Student: One leucine stands out on this target, a PqqD family protein from Ignicoccus hospitalis, because both of the minibinder's contacting helices rest against it.

The target sequence is: MRRTGDKMIASGRVILRRRDGVVVEANGKKFLMGYGAYLVWQSFLEGSTPEEVIAQAVALSGMRREEVESLILPLIDEMLSKGLLRH

The starting binder is: MSEEERIKKRRREVRGWLLAAQMQYWLIWVKKHPSEAPFMSPGEREIGEEFKREEERLERILELLEKDPEKFEKELEEFKKEMEKKIEELKKQ

Structure prediction before any mutation:
């Protein structure tokens, strides 16, 4: 769960963009993502690690690492549980 | 490196640039507007619509990469300046 160095890759494809988010289809299921979640998912399209995504977000925002982790790690965990990210 | 590989690399770089700019905007916005909603707040919905328009603009610019590289670079530079301005305006709020 806190294995932030494990490489992950996004599963699924965008099938519809709505005003309230983006619908992604993965493993025969459709998921509505908010746009923040969608940005995080996109960061894994060509493969990455949570550590790399968090480090980039810290560098871009100037936010404390702990703040970025509190926003991004729960999204990553949820995407793993739903099959939107895979190892 | 073949020309095809060079084009693919450039496309990835440009898409990566926009993703980084949108991530920066979203993180700064969320910090200034904390939300308890898991995926969406009213303000985040407006940001999402803007992000969608930005993605569409980038795809139109990318159509120029092979056909008119000079126009591609000009329009990309203009887009980058506009995104920098949006981010700076957000920081001032």

Tutor: That leucine is the target's L39. All structures and binding effects here are computed, not measured. Each candidate is compared with the template, meaning the best design so far.

Student: On the binder's second helix, E55 forms a salt bridge with target R17. Does E55Y improve binding, or is it a liability?

Tutor: Neither; the prediction is neutral, so the template stays. Tyrosine packs against R17, which may make up for the lost bridge.

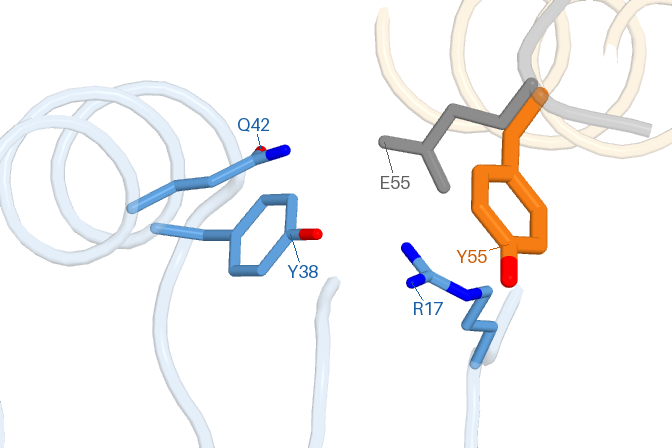
E55Y near target R17, Y38 and Q42, with the old side chain gray, the new one orange and target residues blue. Only one of the repeated predictions is pictured each time, with dashes for its possible hydrogen bonds; the discussion ignores those that don't recur across predictions.

Student: Binder Q22, on the first helix, lies against target L39. Does Q22E/E55A, which also replaces R17's partner, enhance binding?

Tutor: No, it reduces predicted binding. E22 still touches L39, and A55 touches R17 without a salt bridge. This pair alone cannot tell us which substitution is responsible.

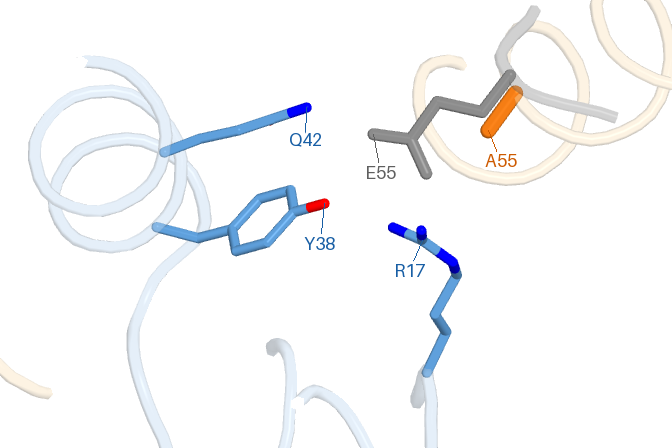
E55A beside target R17, Y38 and Q42.

Student: E55D shortens the acid that pairs with R17. If I drop it from the panel, would I miss a better binder?

Tutor: No, it is predicted to bind about the same. Aspartate keeps the salt bridge and packs on R17, so the shorter reach seems sufficient.

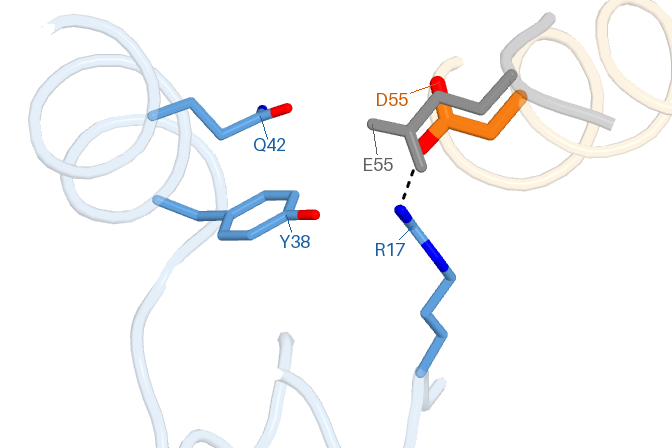
E55D with target R17, Y38 and Q42.

Student: Binder M23, on the first helix, nestles among target L39, V40 and L60. Predict the effect of M23W on complex formation.

Tutor: It is predicted to be strongly disfavoured, and no reliable bound arrangement emerges. A rigid tryptophan ring probably cannot fit where flexible methionine does.

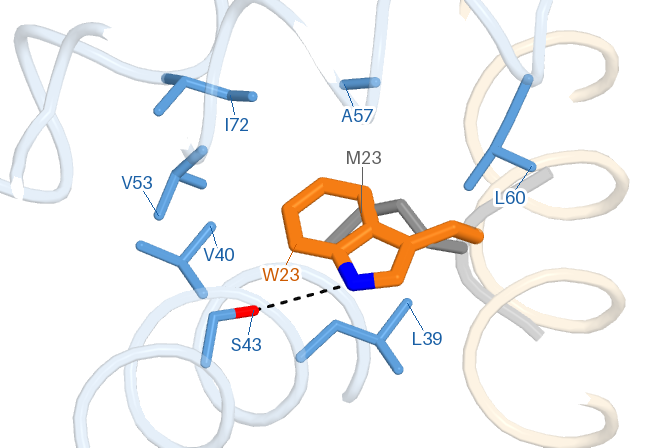
M23W among target residues including L39, V40 and L60.

Student: I only have budget for variants that improve binding. Binder G48, on the second helix, just grazes target Y35. Does G48I qualify?

Tutor: It doesn't; predicted binding falls sharply, leaving the binder's placement uncertain. Glycine likely allows a close approach that a branched side chain obstructs.

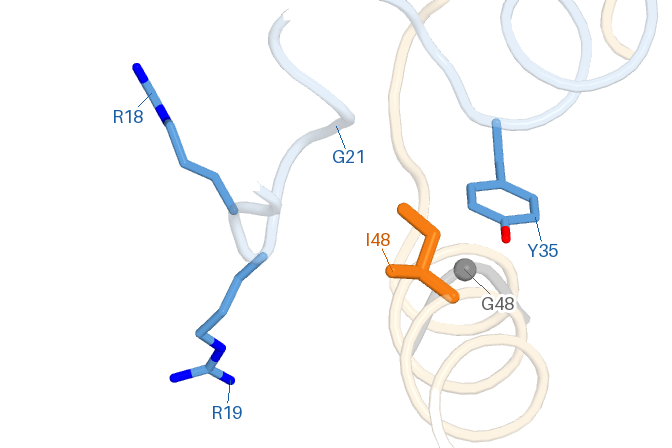
G48I near target R19 and Y35.

Student: M23E/E55R changes both the methionine in that hydrophobic patch and the acid facing R17. Is it an improvement or a liability?

Tutor: A severe liability in the prediction, with no trustworthy complex. Burying an acid and placing arginine beside arginine could each be costly, but this candidate does not separate them.

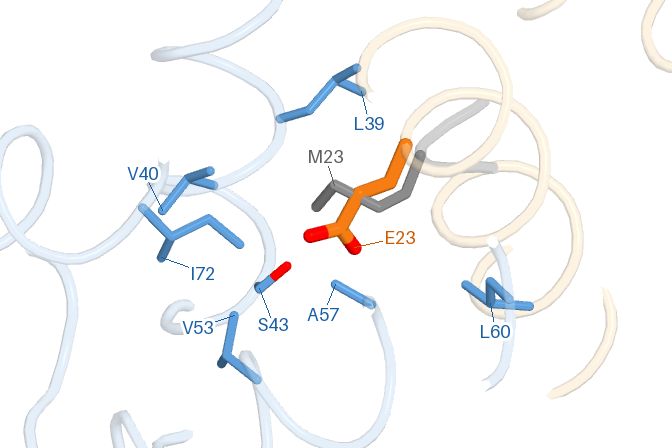
M23E among target residues including L39, V40 and L60.

Student: Binder Q24, on the first helix, packs on target L60 and hydrogen bonds to its backbone. Does Q24M enhance binding?

Tutor: No, modelled binding is reduced. Methionine keeps the packing but cannot make the hydrogen bond, and binder M23 loses touch with L60. Those losses apparently outweigh a new salt bridge from binder K31 to target E67.

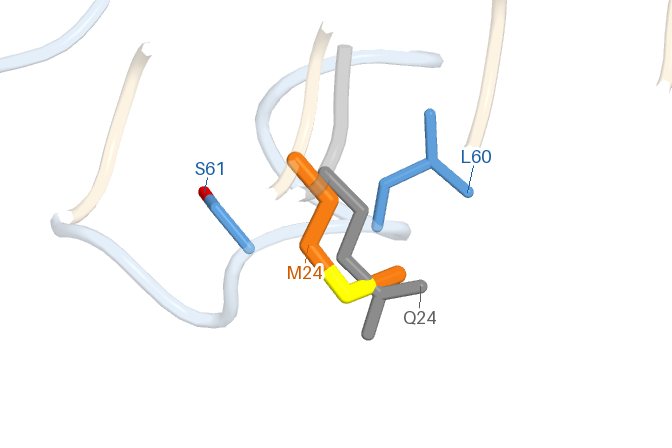
Q24M beside target L60 and S61.

Student: Nearby, binder A20 also rests on L60. I'm tempted to skip A20S/Q24H. Would I miss a better binder?

Tutor: No, predicted binding is about the same. H24 retains the backbone hydrogen bond and touches target L60 and S61, while S20 stays on L60 and hydrogen bonds to target Q56. Binder W26 reaches target L75 and the K31 bridge appears, but M23 again loses L60. Together with Q24M, this suggests that a hydrogen bond donor matters at 24.

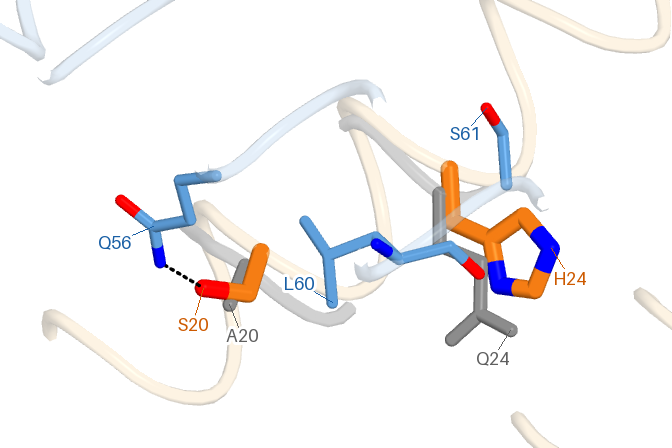
A20S/Q24H with target Q56, L60 and S61.

Student: Binder E49, on the second helix, packs on target R19 and forms a salt bridge with it. What do you predict for E49K?

Tutor: Complex formation is predicted to be essentially unaffected. Lysine hardly meets R19, so it may avoid repulsion, and the bridge seems dispensable here.

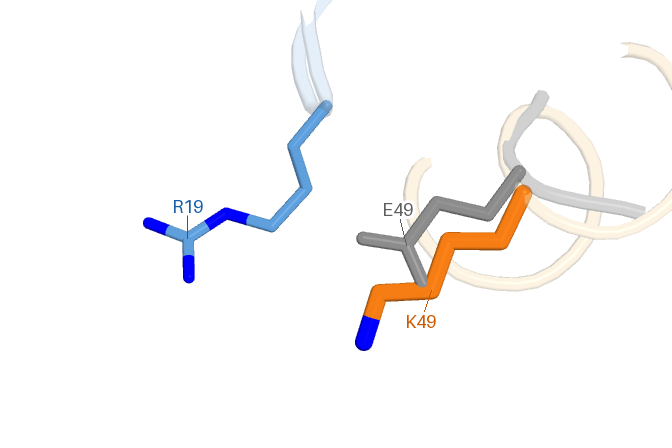
E49K near target R19.

Student: On the same helix, binder R45 lies against target R19, and K52 brushes target R17 and Y35. Does R45W/K52R earn a place in my budget?

Tutor: It doesn't; computed binding goes down. W45 packs on target R19 and D20, and R52 on R17, while E49 loses its salt bridge. Since E49K gave up that bridge harmlessly, its loss is a weak explanation, and neither substitution can be singled out.

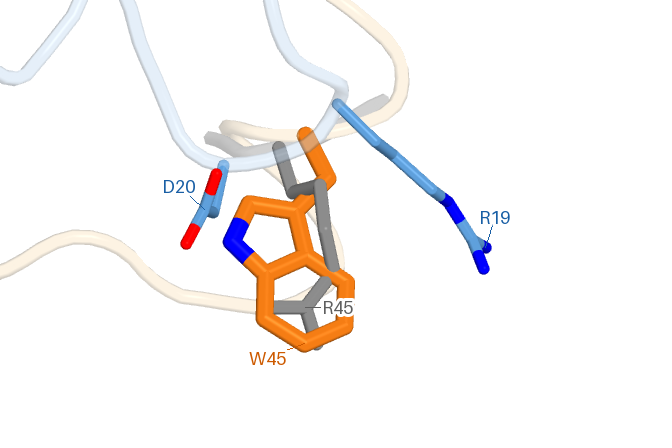
R45W beside target R19 and D20.

Student: Does E55R alone, replacing the acid paired with R17, help or hurt?

Tutor: It is predicted to hurt badly. Arginine leaves R17 and only skims target Q42, plausibly through charge repulsion. It could therefore account for the M23E/E55R result, leaving M23E's own effect unknown.

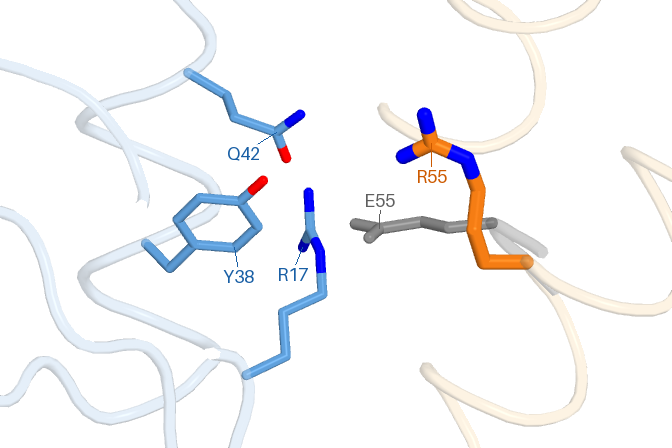
E55R with target R17, Y38 and Q42.

Student: And does Q22E alone, at the glutamine resting on L39, enhance binding?

Tutor: No, predicted binding is reduced. The contact remains, but a charge beside leucine is probably costly to strip of water. This may also explain Q22E/E55A, so we cannot blame the alanine.

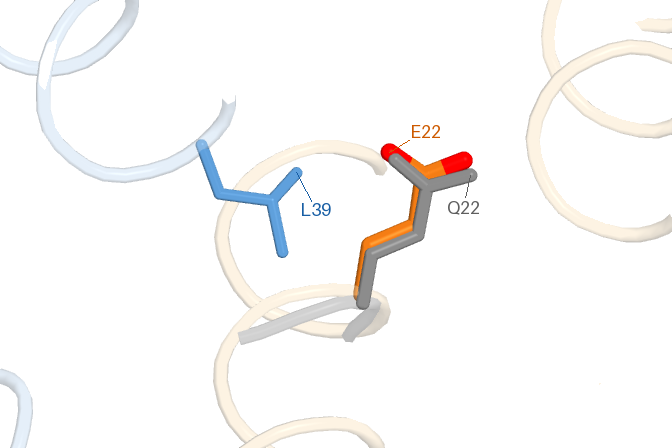
Q22E against target L39.

Student: Binder L19, on the first helix, packs on target L39 and Q42. Would leaving out L19Y cost me a better binder?

Tutor: No, leave it out; predicted binding declines. Tyrosine keeps both contacts and adds packing and a hydrogen bond with target S43. The contacts don't explain the decline, though the larger ring may fit less comfortably.

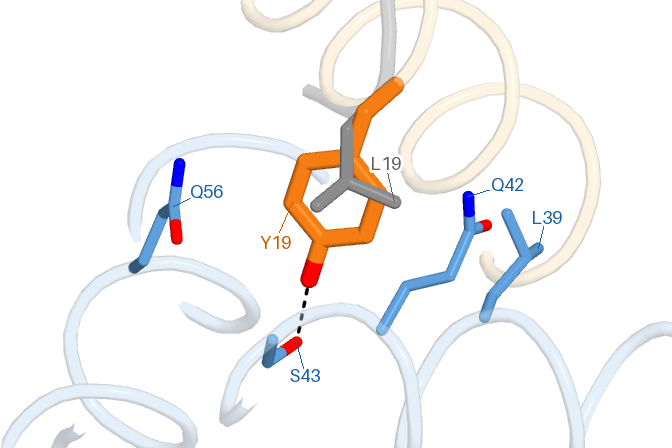
L19Y with target L39, Q42, S43 and Q56.

Student: Binder M40, in the loop between the helices, makes only glancing contact with target G34. How should M40N affect complex formation?

Tutor: It is predicted to be favoured, and M40N becomes the template. Asparagine packs on target D20 and hydrogen bonds to its backbone. The binder shifts, and Q22 comes off L39. A short polar side chain may suit this edge better than a loosely placed methionine.

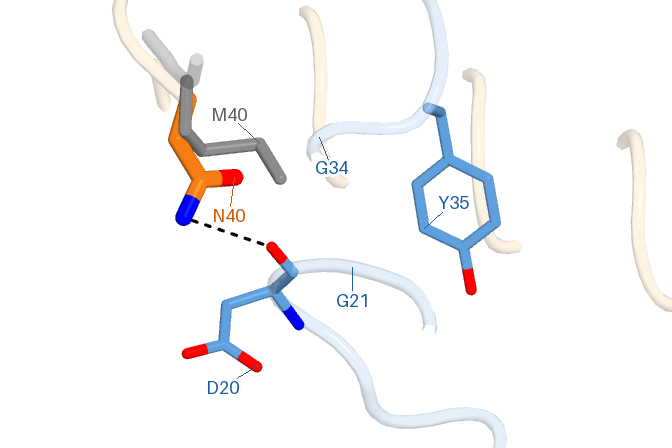
M40N near target D20, G34 and Y35.

Student: In this template, binder K52 packs on target R17. Does K52H qualify for my budget?

Tutor: It qualifies; predicted binding goes up, and K52H joins M40N in the template. Histidine still packs on R17 and, being mostly uncharged, may ease repulsion. The K31 bridge to target E67 forms, while N40 stops packing on D20.

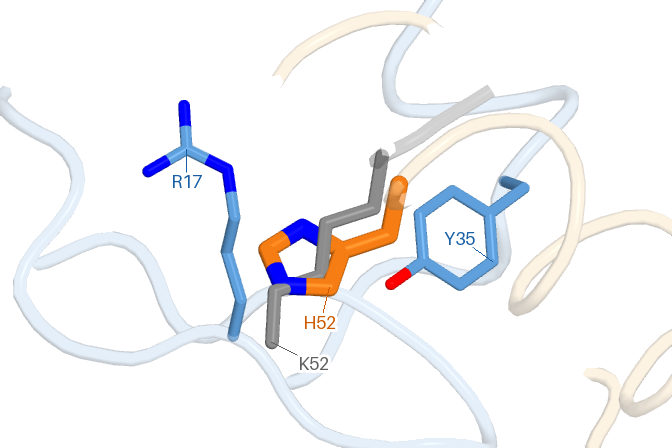
K52H beside target R17 and Y35.

Student: Binder E55 still bridges to R17. Is E55F a gain or a liability?

Tutor: A large predicted liability. Phenylalanine packs on R17 without the bridge, as the tolerated tyrosine did. Tyrosine's hydroxyl might make the difference, but the template has also changed, so the cause is uncertain.

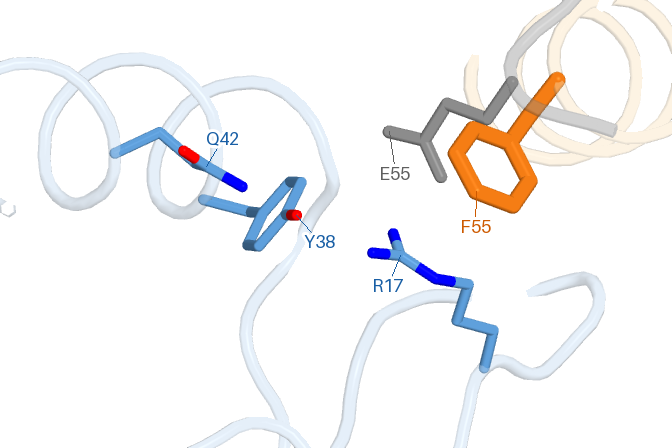
E55F with target R17, Y38 and Q42.

Student: Does G48E, at the glycine grazing target Y35, enhance binding?

Tutor: No, it greatly reduces predicted binding. Glutamate packs on Y35, but binder E44 loses its hydrogen bond to the target's G36 backbone, and the K31 bridge goes too. With both isoleucine and glutamate faring badly, lack of room is the likely cause.

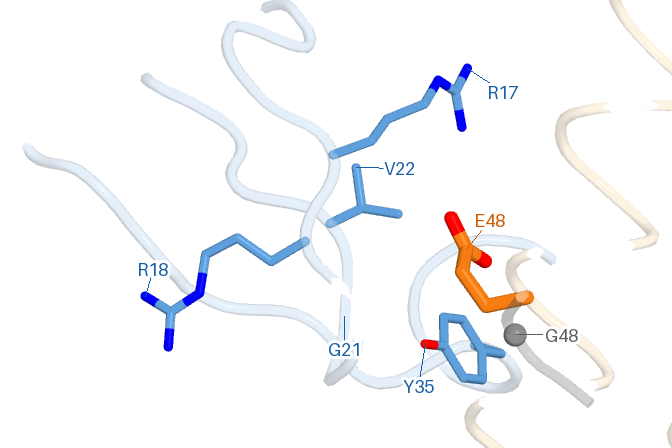
G48E near target R17, R18 and Y35.

Student: Binder P34, in the loop, and binder E46, on the second helix, have no steady contact with the target. I'm tempted to drop P34E/E46P. Would I miss a better binder?

Tutor: Yes, keep it; it is predicted to bind better and becomes the template. Neither new residue makes steady contact either, although N40 now packs on target L32. The prolines' effect on the shape of the loop and helix may matter, but neither substitution can be credited alone.

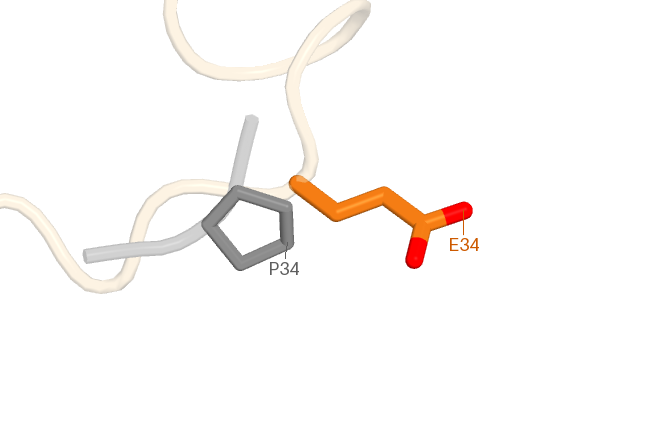
P34E, with no target residue close enough to be drawn.

Student: Which design is best overall?

Tutor: The one carrying P34E/M40N/E46P/K52H. It is predicted to bind far better than the start, with a confidently modelled interface.

Its sequence is: MSEEERIKKRRREVRGWLLAAQMQYWLIWVKKHESEAPFNSPGERPIGEEFHREEERLERILELLEKDPEKFEKELEEFKKEMEKKIEELKKQ

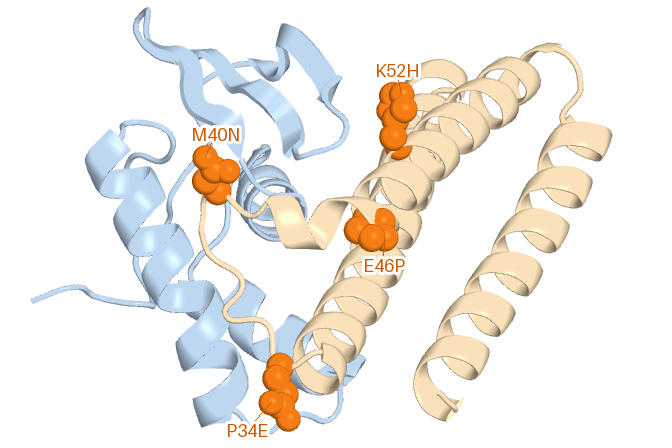
The final complex, with the target pale blue, the binder pale orange and side chains that differ from the start as orange spheres.

Student: So what does this target want from a binder?

Tutor: The predictions favour a snug, largely hydrophobic centre. Binder L19, M23, W26 and F51 surround target L39, while A20, M23 and L27 cover the patch around target L60. Binder F39 settles among target F31, M33, L75 and M79, and E44 hydrogen bonds to the Y35 and G36 backbone. Of these binder residues, only L19, A20 and M23 are varied here.

Around that centre, they favour neutral glutamine at 22, a hydrogen bond donor at 24, asparagine at 40 and glycine at 48. Facing target R17, they favour histidine at 52 and an acid at 55, where tyrosine is also tolerated in the starting design. P34E/E46P is favoured as a pair. The things to avoid are large rings at 19 and 23, an acid at 22, methionine at 24, bulk at 48, and arginine or phenylalanine at 55.